Q: How does a small helical binder cover a site where greasy side chains sit among charged and polar ones, without burying a polar group that has no partner? The target is an ANTAR domain-containing protein from Streptomyces.

Target sequence: MTLPRDRCTQPCPPEGEREGSLARLKAENAQLRQAVESHAAVDQAIGVLIALHRCSAVGGWEILREVSQHTNTRLRDVADTIIGWTQGHPLPDIVRVALEDAGRRRQPGAGALPGHE

Starting minibinder: SIAKEAEKDLKKLIKKFKKAQKDLGKPFKKFLKFSRKLAKKYLPNDPELRNSVFDTIDDAKKAKKNGDSENARLYALGVLIILSEVLLYIMSQ

Structure prediction before any mutation:
Amino acid sequence: MTLPRDRCTQPCPPEGEREGSLARLKAENAQLRQAVESHAAVDQAIGVLIALHRCSAVGGWEILREVSQHTNTRLRDVADTIIGWTQGHPLPDIVRVALEDAGRRRQPGAGALPGHE
Amino acid sequence: SIAKEAEKDLKKLIKKFKKAQKDLGKPFKKFLKFSRKLAKKYLPNDPELRNSVFDTIDDAKKAKKNGDSENARLYALGVLIILSEVLLYIMSQ
Repeated sequence: MTLPRDRCTQPCPPEGEREGSLARLKAENAQLRQAVESHAAVDQAIGVLIALHRCSAVGGWEILREVSQHTNTRLRDVADTIIGWTQGHPLPDIVRVALEDAGRRRQPGAGALPGHE
Repeated sequence: SIAKEAEKDLKKLIKKFKKAQKDLGKPFKKFLKFSRKLAKKYLPNDPELRNSVFDTIDDAKKAKKNGDSENARLYALGVLIILSEVLLYIMSQ
């Protein structure tokens, strides 16, 4: 649809130019909101892992990355799964096993950045 | 001093990270290149952690190449988390 609306009595930008500008702004806003939400989910999941394993933020990130890679699951989805688990949702067995394995390497006394037991 | 140099590098890393989150083109590439330089500079005697940074950088590059903007940004966040903790530790020495 390339025709301007005939009800506009004042000069209006071409319909295609205005729609393209609005669509671009909506897409940019959605990408920015997605980025903020993904960072928040990852940060929250790292906080849970820090509490569960008594590790540093580096340790929490490494556990999250390892679980994502070993389960072939997106980082954001692993993070959401961990957060949901703290809220009473079931933890899929594949994720639970991967978390246990990754956390075992982060046990106190196994050697880590400052902040271990 | 090494603590003062680490503070300067951390400020630069954060500035580059912010630009990289907004623009996955040249700013993103510059952040990852600077991050690799910092890993070599500050982790020469910790190959396990240094390689974790390198692997995370490589995952960020792969995600960008595949058009996966979400994962590209998340792997870059992982790079920042590791390096910022290293630099903060050095600053506290």

A: It has to match shape and chemistry together. Every structure and outcome here reflects a computed view of the interface, not a laboratory measurement.

Q: The starting design is the first baseline. Its G78, in helix 4, only grazes target W61. Is a gain, a loss or no change predicted from G78F?

A: A large loss, with no reliable placement of the binder. Glycine probably lets the helix approach the target closely, leaving no room for a phenyl ring.

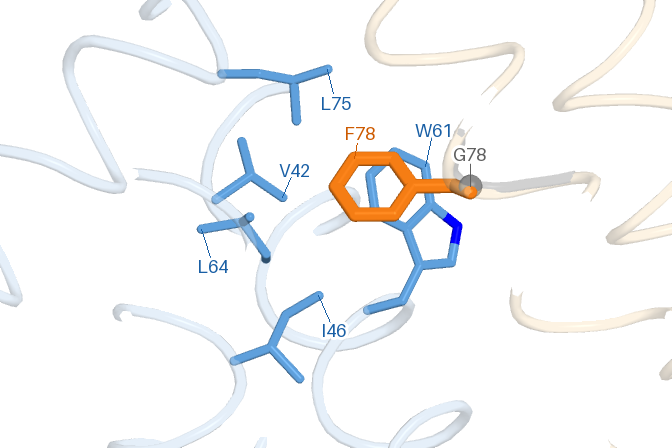
Binder G78F is laid onto the baseline pose near target V42, I46, W61 and L75, with the old residue gray, the new one orange and target residues blue. Each close-up shows one of several predicted models, with close polar atoms joined by dashes; a bond that most other predictions lack is treated as absent in the text.

Q: Binder Q21, in helix 1, hydrogen-bonds to and rests against target H39. Binder E70, in helix 4, hydrogen-bonds to target Q34 and S38 and forms salt bridges with target R74 and R76. What do Q21F and E70Q together do to predicted affinity?

A: They lower it sharply, and the binding pose becomes uncertain. Losing the charge that pairs with the arginines is a plausible cause, but the new phenylalanine may share the blame.

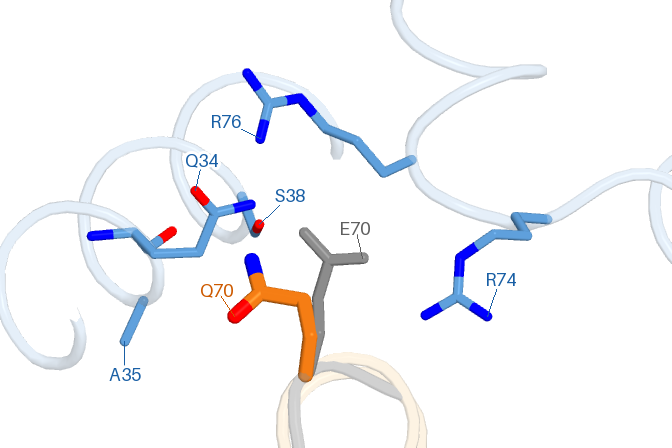
Binder E70Q is laid onto the baseline pose near target Q34, S38, R74 and R76.

Q: Binder R73, in helix 4, brushes target A35 and H39. Does R73I undermine what the baseline does well?

A: No, it is predicted to keep pace, and the baseline stays. Isoleucine still brushes target A35. Some packing on target H39 and the salt bridge to target R76 go, perhaps offset by binder I81 reaching target V58 and W61.

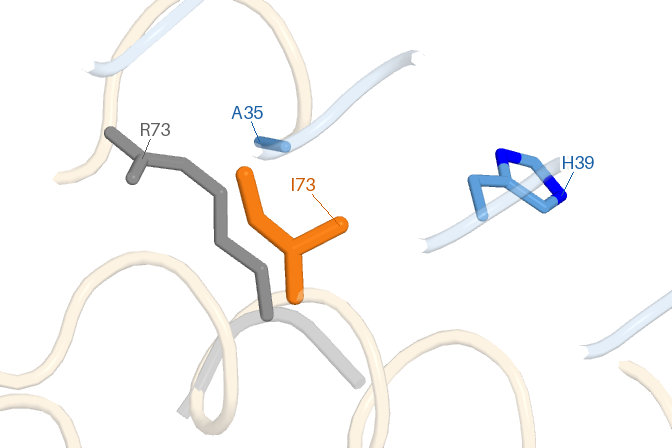
Binder R73I appears with target A35 and H39.

Q: Binder D68, in a loop, forms a salt bridge with target R74. Gain, loss or no change from D68L?

A: A predicted loss. Leucine finds no lasting contact, and binder E70 also loses its bridge to target R74. The two acids seem to hold that arginine jointly.

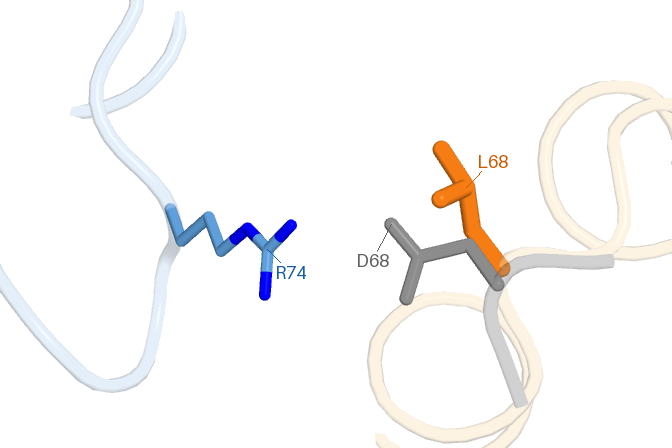
Binder D68L appears with target R74.

Q: Binder N71, in helix 4, scarcely reaches target R74 and L75. What does N71Q do to affinity?

A: It raises predicted affinity, and this design becomes the baseline. Glutamine lies against both residues and hydrogen-bonds to the backbone of target L75. The pose shifts, and binder L74 meets target R76. The extra methylene probably gives the amide the reach it needs.

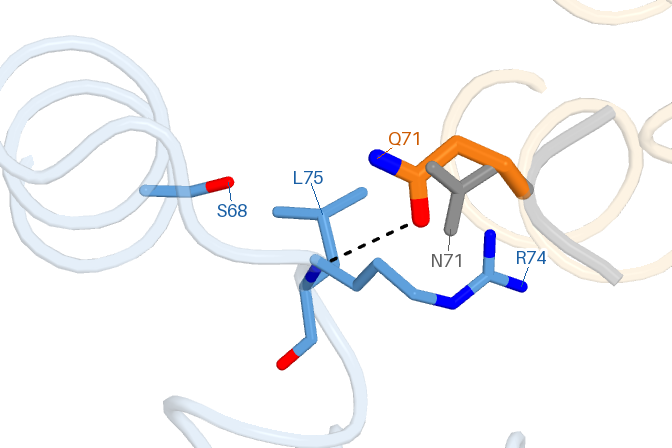
Binder N71Q appears with target S68, R74 and L75.

Q: Binder Q71 now holds that backbone bond, while binder G78 skims target W61. Do Q71Y and G78L undermine the baseline?

A: Yes, severely in the prediction, and no dependable pose emerges. Tyrosine may be unable to make the bond, and leucine may crowd position 78 as phenylalanine seems to. This design cannot separate the two effects.

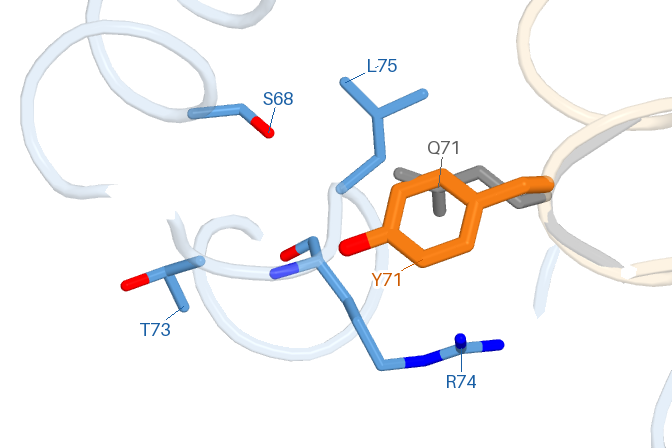
Binder Q71Y is laid onto the baseline pose near target S68, T73, R74 and L75.

Q: Binder Y75, in helix 4, lies against target W61, R65 and L75. Gain, loss or no change from Y75L?

A: No real predicted change, so tyrosine stays. The leucine touches only target L75. In a shifted pose, binder T56 leaves target W61, and target R65 trades a salt bridge with binder D59 for a hydrogen bond with binder S52. The ring appears dispensable despite its broad contacts.

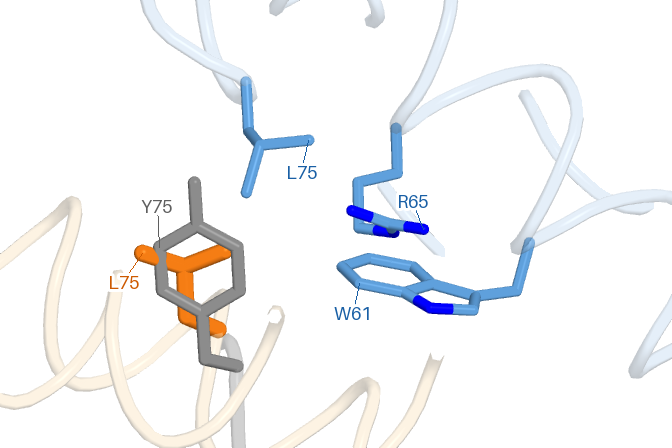
Binder Y75L appears with target W61, R65 and L75.

Q: Binder L74, in helix 4, nestles among target S38, H39, V42, L75 and R76, and binder Q71 holds target R74 and L75. What do Q71S and L74V do to affinity?

A: They lower predicted affinity greatly. Serine only grazes target R74, while valine meets target V42, W61 and L75. The pose moves, bringing binder M91 against target L25. Both side chains may be too short to do the work of those they replace.

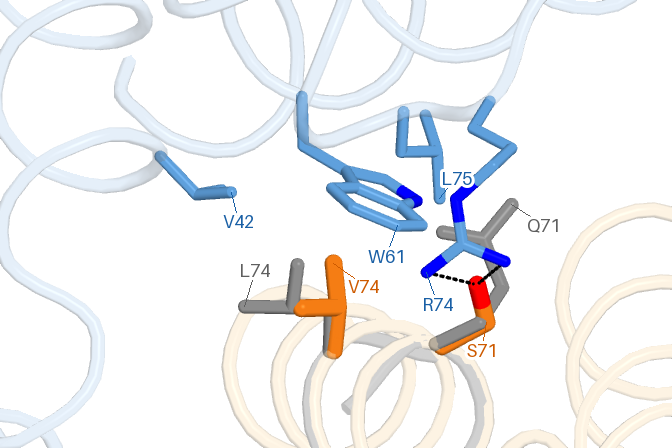
Binder L74V and Q71S appear with target V42, W61, R74 and L75, with the old binder laid onto the new pose.

Q: Binder E70 pairs with target R74 and R76 and hydrogen-bonds to target Q34 and S38. Does E70K alone undermine the baseline?

A: Yes, the predicted loss is large, and the binder has no trustworthy pose. A positive charge facing those arginines probably turns attraction into repulsion, which fits the idea that the earlier design with E70Q also suffers from losing the acid.

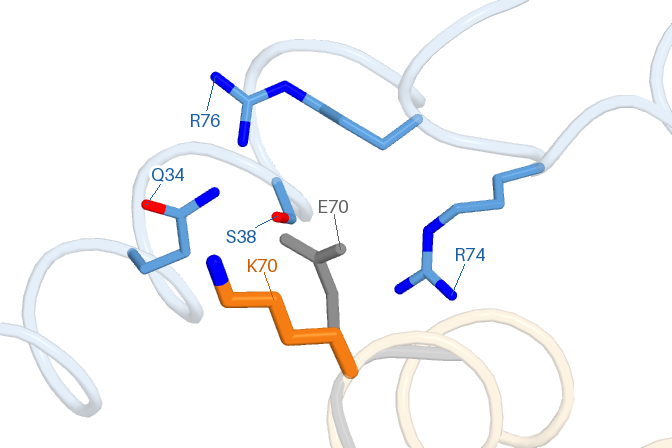
Binder E70K is laid onto the baseline pose near target Q34, S38, R74 and R76.

Q: Binder K41, in helix 2, has no stable target contact, and binder T56, in helix 3, rests on target W61. Gain, loss or no change from K41R with T56N?

A: A predicted gain, and both join the baseline. Asparagine hydrogen-bonds to target W61 and E62 and lies against target R65. The pose shifts, and binder I81 settles onto target V58 and W61. Binder R41 makes no lasting contact, so an amide suiting this polar patch is the likelier explanation, though neither substitution is isolated.

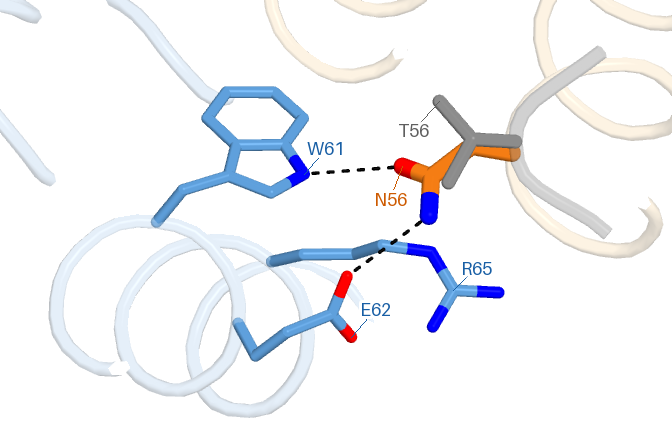
Binder T56N appears with target W61, E62 and R65.

Q: Binder L77, in helix 4, leans on target H39. What does L77I do to affinity?

A: It lowers predicted affinity. Isoleucine keeps that contact, but the pose shifts and binder I82 comes off target W61. Branching nearer the backbone may change how the helix seats.

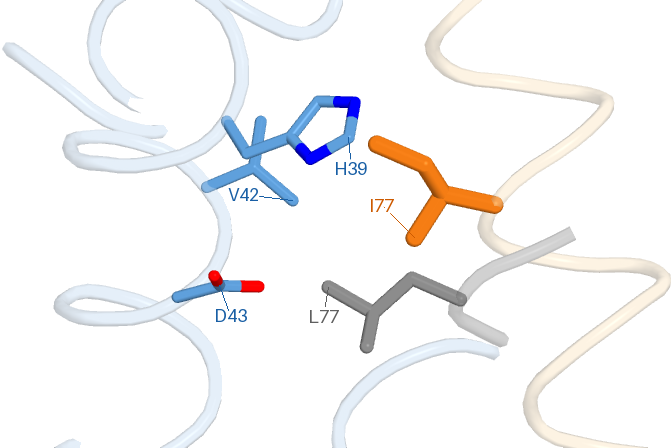
Binder L77I appears with target H39, V42 and D43.

Q: Binder N45 sits in a loop without any persistent target contact. Does N45Q undermine the baseline?

A: No, it keeps pace in the prediction and is not adopted. Glutamine finds no partner either, so the added length probably has nothing to act on.

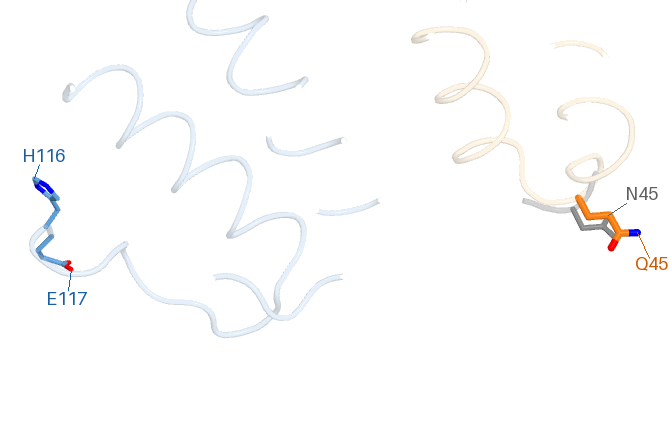
Binder N45Q appears with target H116 and E117.

Q: The neighboring loop residue, binder D46, lightly touches target A112 and L113. Gain, loss or no change from D46S?

A: No meaningful change is predicted, and aspartate stays. Serine gives up those glancing contacts, which suggests they contribute little.

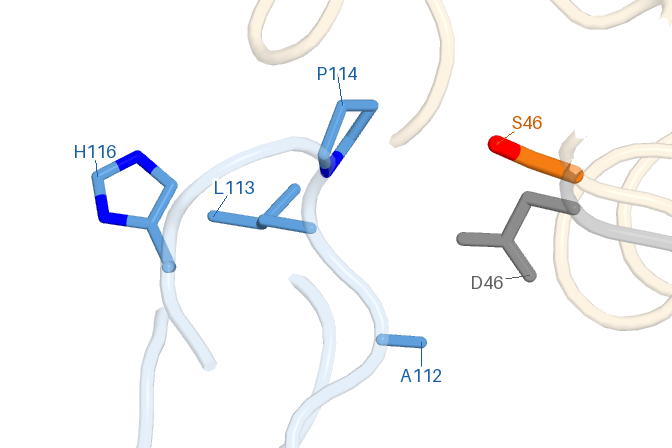
Binder D46S appears with target A112, L113, P114 and H116.

Q: Binder Q71 lies against target R74 and bonds to the target L75 backbone, while binder L74 now covers target S38, H39, V42 and L75. What do Q71D and L74N do to affinity?

A: They lower it steeply in the prediction. Aspartate forms a salt bridge with target R74 but lacks the backbone bond, and binder E70 loses its bonds to target R74 and Q34. The new asparagine keeps only target V42, though binder N56 adds packing on target W61. The acids may compete for one arginine, and an amide probably covers a greasy patch poorly.

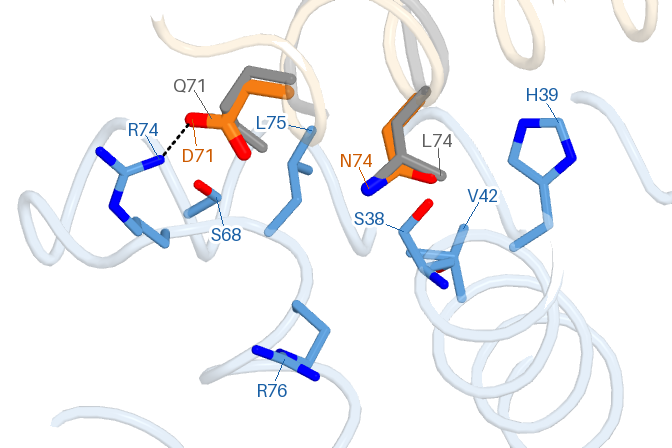
Binder L74N and Q71D appear with target S38, H39, V42, R74 and L75.

Q: Binder N56 bonds to target W61 and E62, and binder Q71 to target L75. Do the reversions N56T and Q71N undermine the baseline?

A: Yes, predicted binding weakens. Threonine simply rests on target W61, and asparagine hydrogen-bonds to target R74 instead. The pose shifts, with binder I81 leaving target V58 and W61. This design still carries K41R, so that substitution alone seems unable to supply the earlier gains.

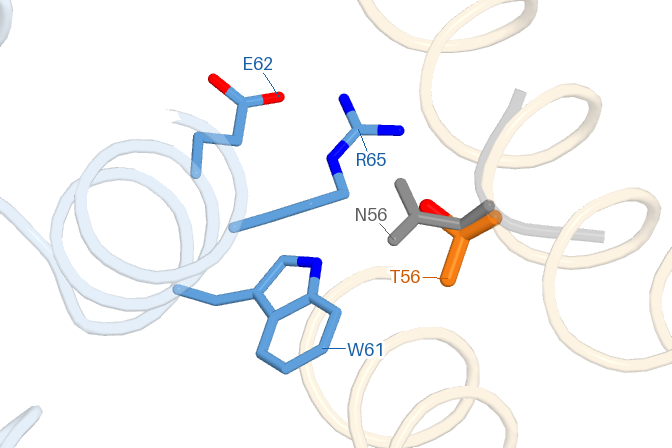
Binder N56T appears with target W61, E62 and R65.

Q: Binder D59, in helix 3, forms a salt bridge with target R65 and a hydrogen bond with target Q69. Gain, loss or no change from D59L?

A: Essentially no predicted change, so the baseline stands. Leucine lies against target R65 as binder N56 stops doing so, and binder E70 gains a hydrogen bond to target S38. Packing along the arginine may compensate for the lost polar bonds.

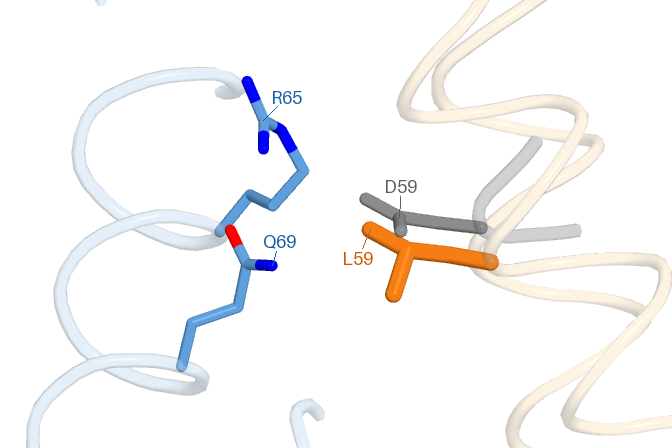
Binder D59L appears with target R65 and Q69.

Q: Neither binder K22, in helix 1, nor binder E48, in helix 3, touches the target consistently. What do K22S and E48D do to affinity?

A: Nothing meaningful; predicted affinity holds steady, and neither is kept. Serine just brushes target L32 and aspartate has no regular partner, so both positions look peripheral.

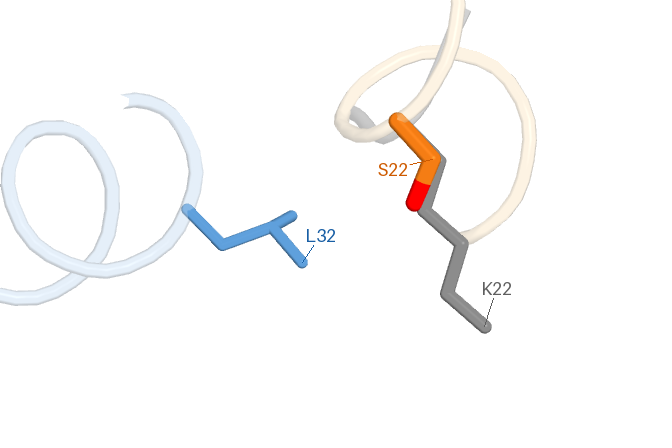
Binder K22S appears with target L32.

Q: Binder I14, in helix 1, makes no sustained contact with the target. Does I14K undermine what the baseline does well?

A: No, it builds on it with a large predicted gain and becomes the baseline. Lysine makes no sustained contact either. Elsewhere, hydrogen bonds form from binder N56 to target R65 and from binder E85 to target S56, while binder Q21 and L74 release target H39. The effect may be indirect, and these contacts do not explain its size.

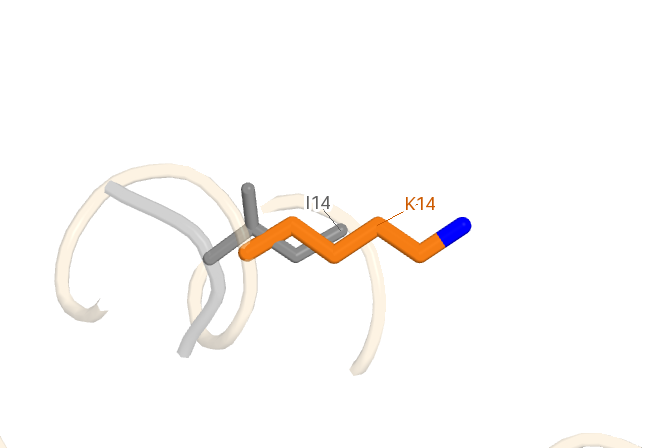
Binder I14K appears with no target residue near enough to draw.

Q: Which design comes out best overall?

A: The one carrying I14K, K41R, T56N and N71Q. It is predicted to bind far better than the start, with a confidently modelled interface.

Final sequence: SIAKEAEKDLKKLKKKFKKAQKDLGKPFKKFLKFSRKLAKRYLPNDPELRNSVFDNIDDAKKAKKNGDSEQARLYALGVLIILSEVLLYIMSQ

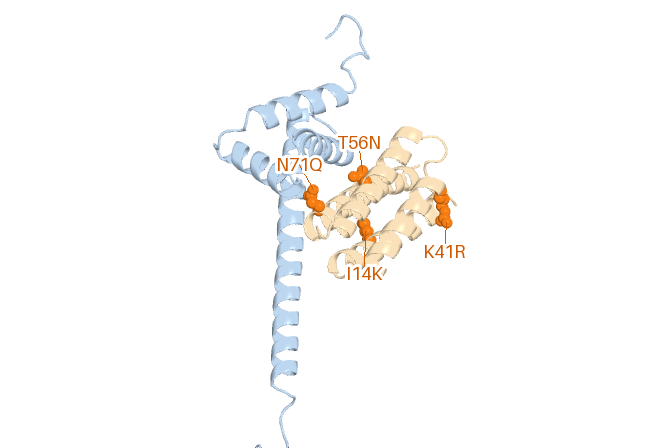
The whole final complex shows the target in pale blue and the binder in pale orange, with side chains that differ from the start as orange spheres.

Q: What does this target want from a binder?

A: The predictions favor a closely seated helix 4 with an acidic end and a nonpolar face. Binder D68 and E70 supply negative charge for target R74 and R76, and glutamine at binder position 71 reaches the target L75 backbone. Leucine is favored at binder position 77, against target H39, and apparently at 74, over target V42 and L75, although 74 changes only alongside 71. Binder G78 seems to leave room for target W61, while binder I81 and I82 cover target V58 and W61.

On helix 3, the favored designs have asparagine at 56, bonding around target W61 and R65. Binder positions 59 and 75 each tolerate leucine, and lysine at 14 is favored for reasons that remain unclear. The predictions argue against bulk at binder position 78, isoleucine at 77, removing the acid at 68, a positive charge at 70, and shortening 71 while making 74 smaller or polar.